# Designing a minibinder for a SnoaL-like domain-containing protein

The target is a bacterial SnoaL-like domain-containing protein.

Target sequence: MLRKPILKLLGISLFLLSACSQETNNPEEQIHNLVSAMETAVKQRSLESVKELVDNEYSDEWNGSRRAALRALMLYFQGHQSIYLLTRISSIKLNDEATAASVVVYVGMAGDPVEKSESLIDLNADLYRFDIKLVLDGNDWLVKSAKWQRARLENFGL

Starting binder: SFMEEKIKLAAELLKLVKKVDDEELKSKAQDLRSRVLHGESDEEFIEVGKELREAIEEAKEKIAQ

Every structure and binding effect described here is a computed prediction, not a measurement.

## 1. M3E

Problem: M3, in the binder's first helix, packs against target R71 and M74. What does glutamate do there?

Solution: M3E ranks better and becomes the parent. E3 gives up M74 but still packs on R71, now with a salt bridge. The charge pairing probably outweighs both that loss and the loss of binder V36's backbone hydrogen bond to R71.

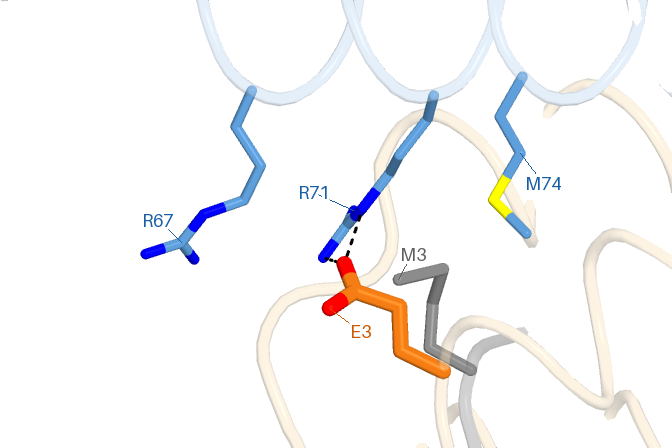
M3E near target R67, R71 and M74, with the old side chain gray, the new one orange and target residues blue. In every panel, a dashed line is a polar contact in that particular model; a bond that most other predictions lack is treated as absent in the text.

## 2. I7L

Problem: Binder I7, in helix 1, touches target R71, M74 and L75. Can its isomer leucine stand in?

Solution: The candidate ranks worse and is dropped. L7 keeps only M74, although binder E40 gains a salt bridge to target R67. Isoleucine's branching seems to fit this patch better.

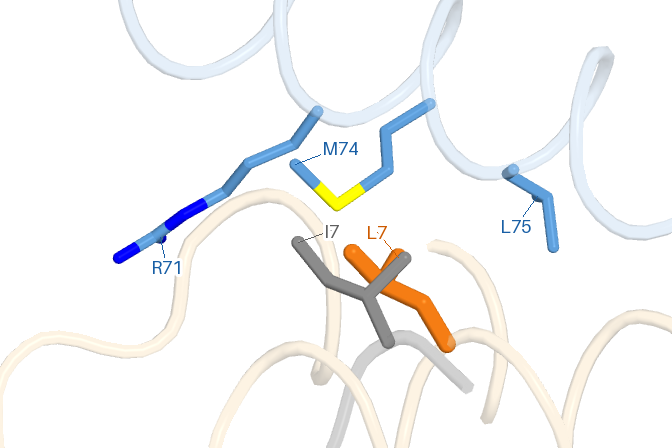
I7L beside target R71, M74 and L75.

## 3. K8Y

Problem: K8, in binder helix 1, lies against target Q78. What follows from an aromatic ring here?

Solution: The change is predicted to be neutral, so the parent stays. Y8 also packs on Q78, suggesting that either side chain supplies enough surface.

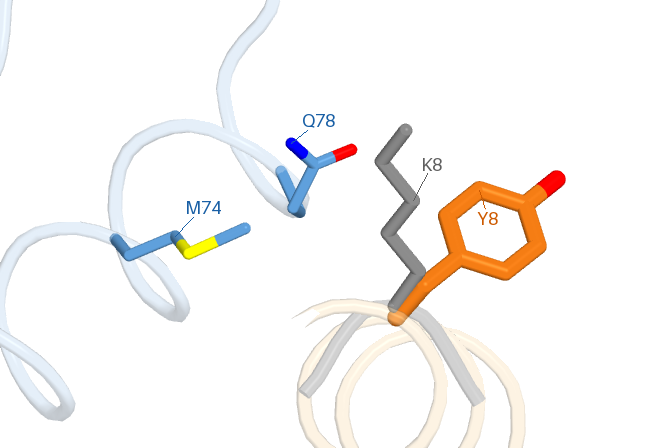
K8Y with target M74 and Q78.

## 4. E3K/L14M

Problem: Binder E3 pairs with target R71, while L14, further along helix 1, touches target L75. How do lysine and methionine compare?

Solution: The pair is predicted to be strongly deleterious and is discarded. No reliable binding pose emerges. K3 may repel R71, but L14M could contribute too.

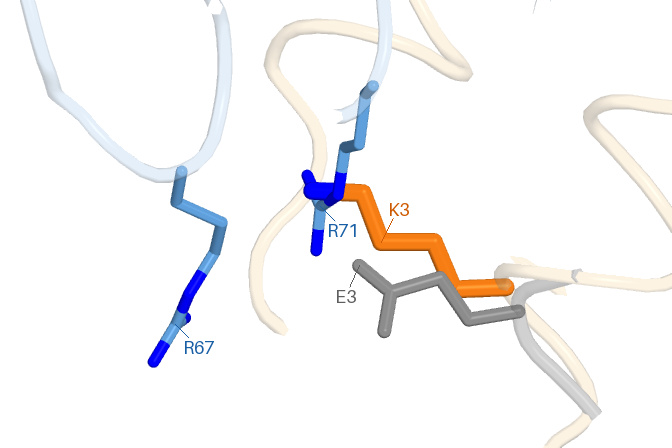
E3K, overlaid on the parent's pose, with target R67 and R71.

## 5. E3Q/R33V/F45Q

Problem: Binder E3 and F45 (helix 3) contact target R71, and R33 (helix 2) rests on target L75. What happens when all three change?

Solution: This candidate ranks far worse, has no dependable pose and is dropped. It removes a negative charge, a long side chain and an aromatic ring together, so none can be singled out.

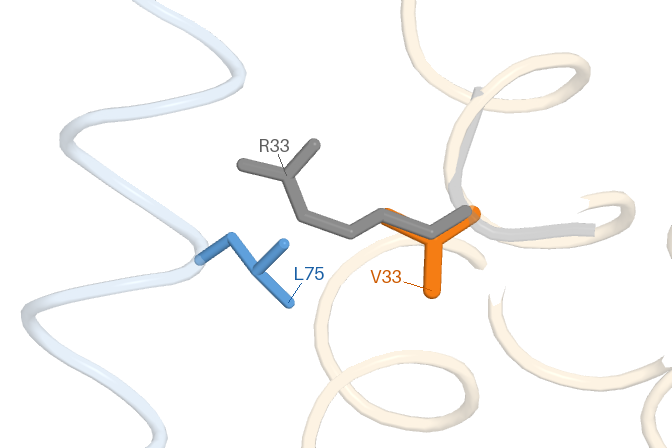
R33V, overlaid on the parent's pose, with target L75.

## 6. K8T/L37W

Problem: Binder K8 touches target Q78. L37, in helix 2, packs on target R71 and A72, and its backbone hydrogen-bonds to R71. What do threonine and tryptophan bring?

Solution: Together they are expected to reduce affinity sharply, and the parent stands. The binder's placement becomes uncertain. Tryptophan may be too bulky here, though threonine's modest helix propensity could also matter.

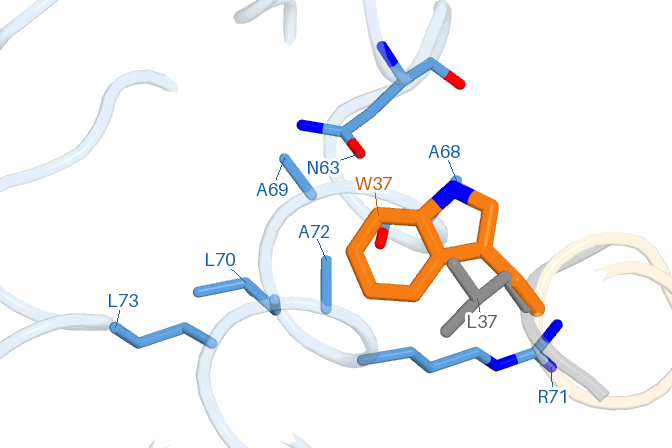
L37W, overlaid on the parent's pose, with target N63 and A68 through L73.

## 7. G39W

Problem: G39, in the loop after binder helix 2, hydrogen-bonds to target R71 through its backbone. What is the effect of adding a large side chain?

Solution: G39W ranks far worse and is set aside. No convincing pose remains, perhaps because the ring crowds the loop's approach to R71.

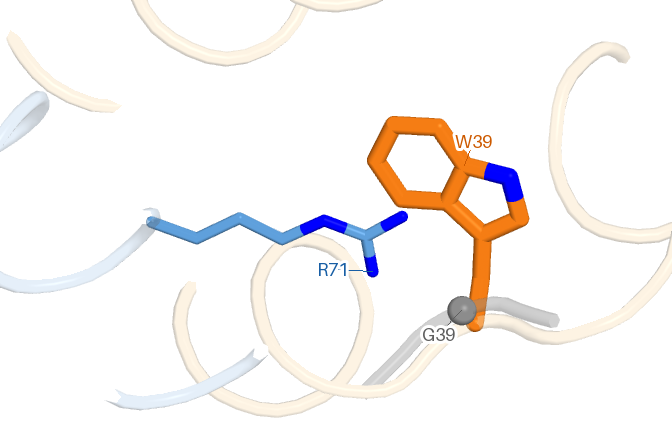
G39W next to target R71.

## 8. E3R/K8E/L14I

Problem: Binder E3, K8 and L14 meet target R71, Q78 and L75, respectively. How does helix 1 respond to two charge reversals and an isomer swap?

Solution: The prediction is strongly deleterious, with no settled pose, so the parent is kept. As with K3, a positive charge would face R71, a plausible cause that is again not isolated.

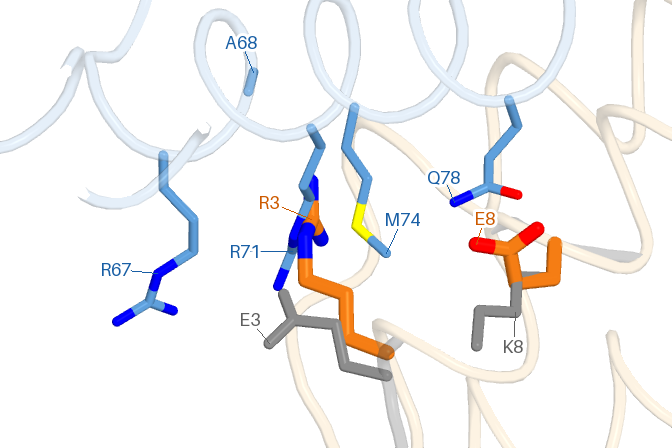
E3R/K8E, overlaid on the parent's pose, with target R67, A68, R71, M74 and Q78.

## 9. A10L/Q30A/E54A

Problem: Binder A10, in helix 1, only grazes target L75. Q30 (helix 2) and E54 (helix 3) make no lasting target contact. What do a leucine and two alanines do?

Solution: They are expected to enhance affinity, and this candidate becomes the parent. L10 packs on L75, and binder V36 regains its backbone hydrogen bond to target R71. Added hydrophobic contact is a likely explanation, though the alanines, still off the interface, may help by favoring helices.

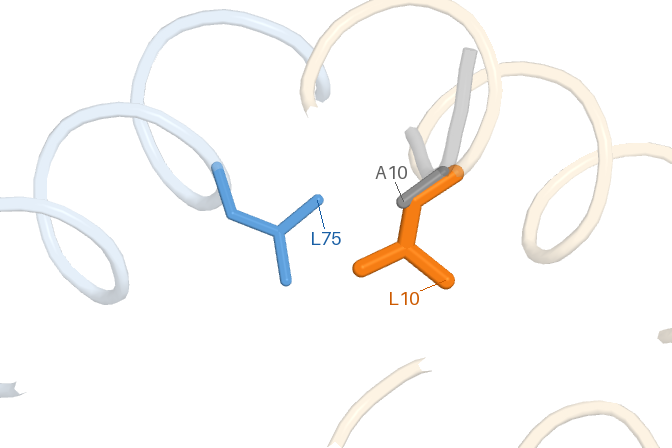
A10L beside target L75.

## 10. L37S

Problem: Binder L37 covers target R71 and A72 and hydrogen-bonds to R71 through its backbone. How does a small polar residue fare?

Solution: L37S ranks far worse, lacks a credible pose and is dropped. Serine has the same backbone atoms, which suggests that leucine's packing holds this segment in place.

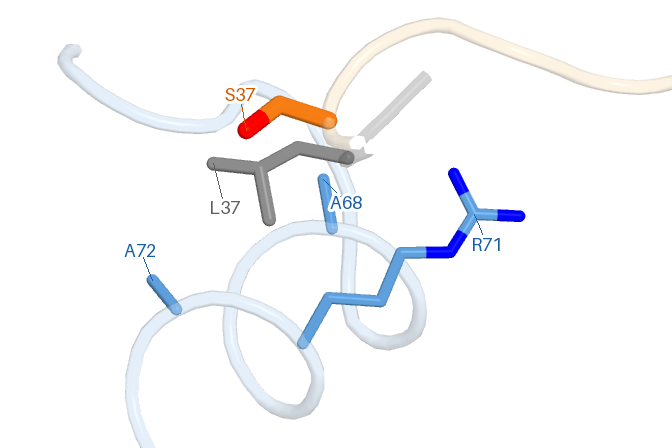
L37S with target A68, R71 and A72.

## 11. L37V/G39S/E40K

Problem: The backbones of binder L37 and G39 bond to target R71, and loop residue E40 brushes target R67. What comes of changing this whole stretch?

Solution: Predicted affinity falls steeply, and the parent remains. The pose is unresolved. Valine's shorter reach, an altered loop or lysine near R67 could each be responsible.

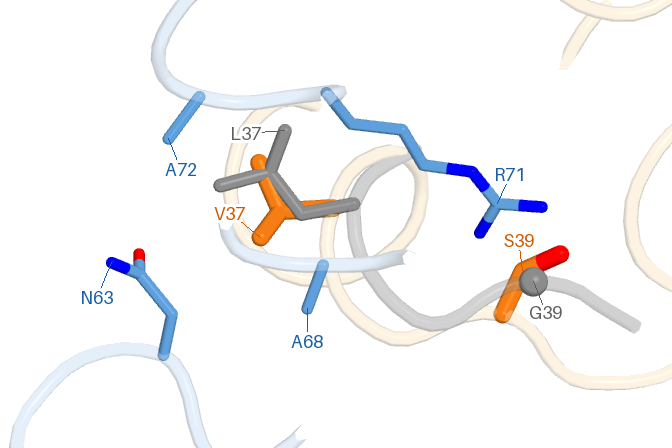
L37V/G39S with target N63, A68, R71 and A72.

## 12. L14Y/H38Y

Problem: Binder L14 packs on target L75, while H38, in helix 2, lightly touches target N63, A68 and R71. What do two tyrosines do?

Solution: The candidate ranks far worse and is not kept. Y38 packs on A68, but Y14 hardly reaches L75. Weaker packing on L75 may be the cost, though either tyrosine could be at fault.

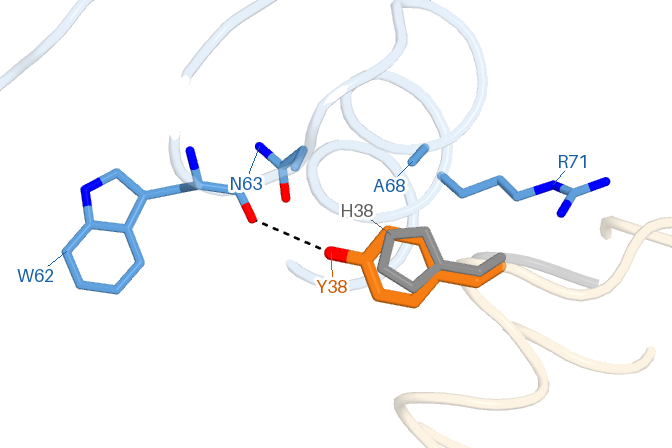
H38Y with target W62, N63, A68 and R71.

## 13. I7Q/L10I/R33Y

Problem: Binder I7, L10 and R33 all contact target L75, and I7 also meets R71 and M74. How does a rebuilt cluster compare?

Solution: It is predicted to be strongly deleterious and is discarded. No trustworthy pose is found. Polar glutamine probably suits this greasy patch poorly, but its effect cannot be separated from the others.

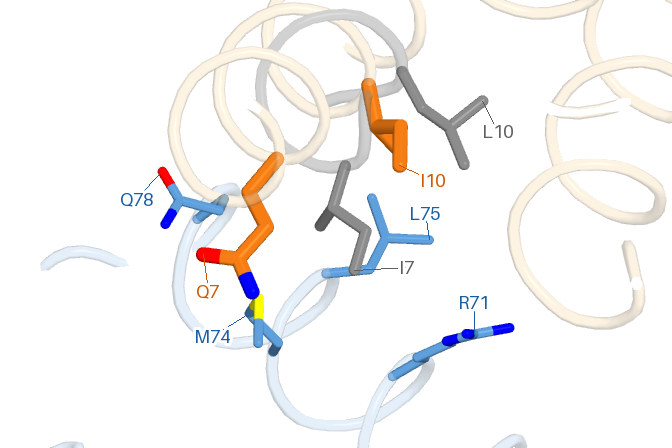
I7Q/L10I, overlaid on the parent's pose, with target R71, M74, L75 and Q78.

## 14. L9E

Problem: L9, in binder helix 1, has no persistent target contact. What does glutamate do here?

Solution: L9E ranks far worse, leaving the parent in place. E9 stays off the target too, yet binder E4 leaves target M74, F45 leaves target R71, and L37 loses its hydrogen bond to R71. Binder K6 also comes near the like-charged R71. L9 may therefore support the helix arrangement that presents the interface.

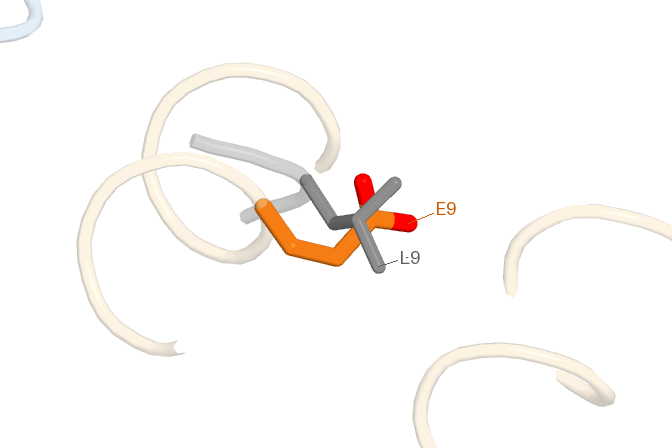
L9E, with the parent laid onto the new pose and no target residue near enough to draw.

## 15. I7L/L10M

Problem: Binder I7 spans target R71, M74 and L75, with L10 also on L75. What happens with other hydrophobic shapes?

Solution: Affinity is expected to drop, so the parent is retained. M10 holds L75, but L7 reaches only R71 and M74, and binder V36 loses its hydrogen bond to R71. Leucine again misses L75, consistent with candidate 2.

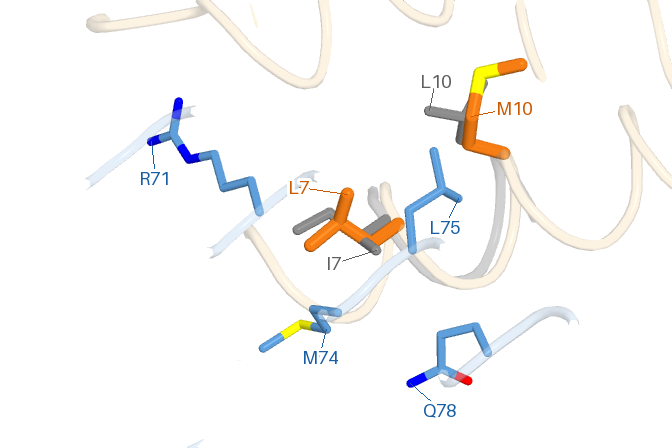
I7L/L10M with target R71, M74, L75 and Q78.

## 16. F2L/G39A

Problem: Binder F2, in helix 1, makes no stable target contact, and G39's backbone bonds to target R71. How do leucine and alanine fare?

Solution: The pair is predicted to be beneficial and becomes the parent. A39 preserves the bond, L2 stays off the target, and binder E4 loses contact with target M74. The contacts do not explain the gain. Alanine might stiffen the loop, but F2L could matter as well.

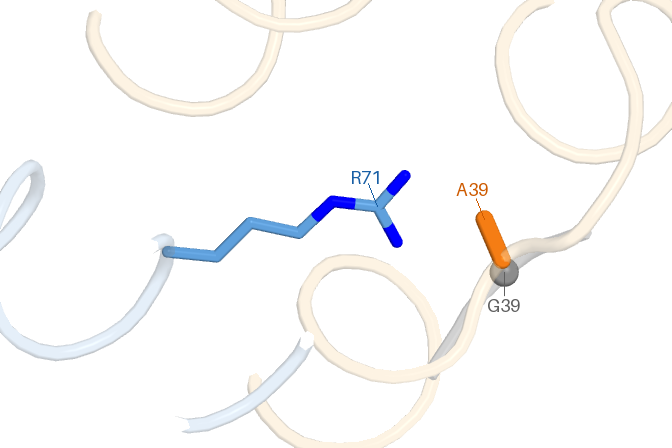
G39A next to target R71.

## 17. L10I/H38D/A39G

Problem: Binder L10 packs on target L75, H38 now hydrogen-bonds to the backbone of target N63, and A39 bonds to target R71. What do isoleucine, aspartate and a return to glycine do?

Solution: This candidate ranks far worse and is dropped. I10 and G39 keep those contacts, but D38 loses N63 and only skims target A68 and R71. The missing hydrogen bond is a suspect, though not an isolated one.

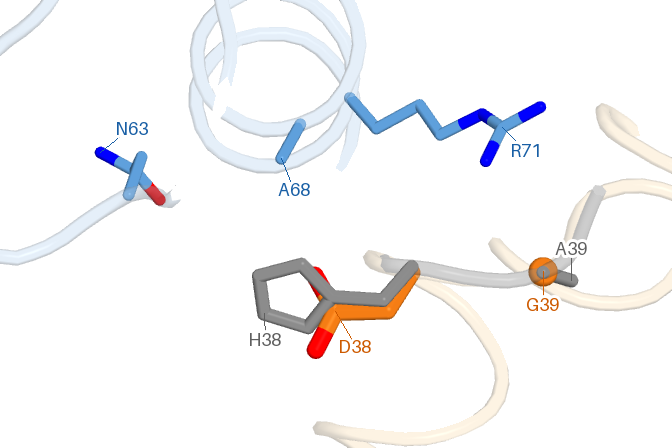
H38D/A39G with target N63, A68 and R71.

## What this target wants

Candidate 16, carrying F2L/M3E/A10L/Q30A/G39A/E54A, is the best design. It ranks far better than the start and has a confidently predicted interface.

Final binder: SLEEEKIKLLAELLKLVKKVDDEELKSKAADLRSRVLHAESDEEFIEVGKELRAAIEEAKEKIAQ

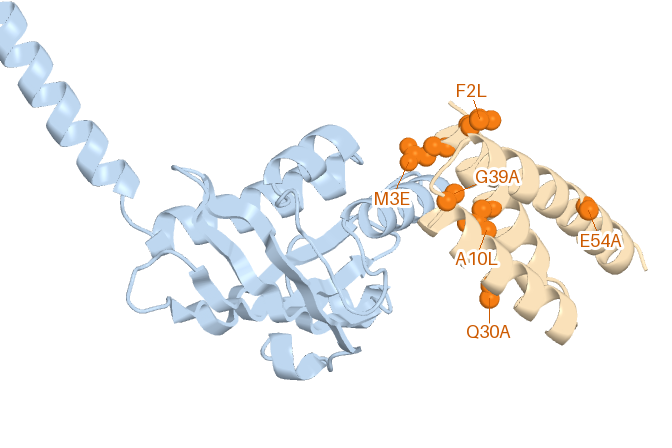
The final complex, with the target pale blue, the binder pale orange and side chains that differ from the start as orange spheres.

The predictions favor surrounding target R71 with an acidic side chain at binder position 3, packing from I7, L37 and F45, and backbone hydrogen bonds from positions 37 and 39. Around target M74 and L75 they favor well-fitted nonpolar surface: isoleucine at 7 against both, with leucines at 10 and 14 and the long R33 side chain on L75. At the edges, H38 reaches the backbone of target N63, and position 8 accepts lysine or tyrosine against target Q78.

The predictions argue against leucine at 7, serine at 37, tryptophan at 39 (where glycine or alanine fits) and glutamate at 9, even though that position lies off the interface. Positive charge at 3 and replacements for H38 also look unfavorable, although they appear only alongside other changes.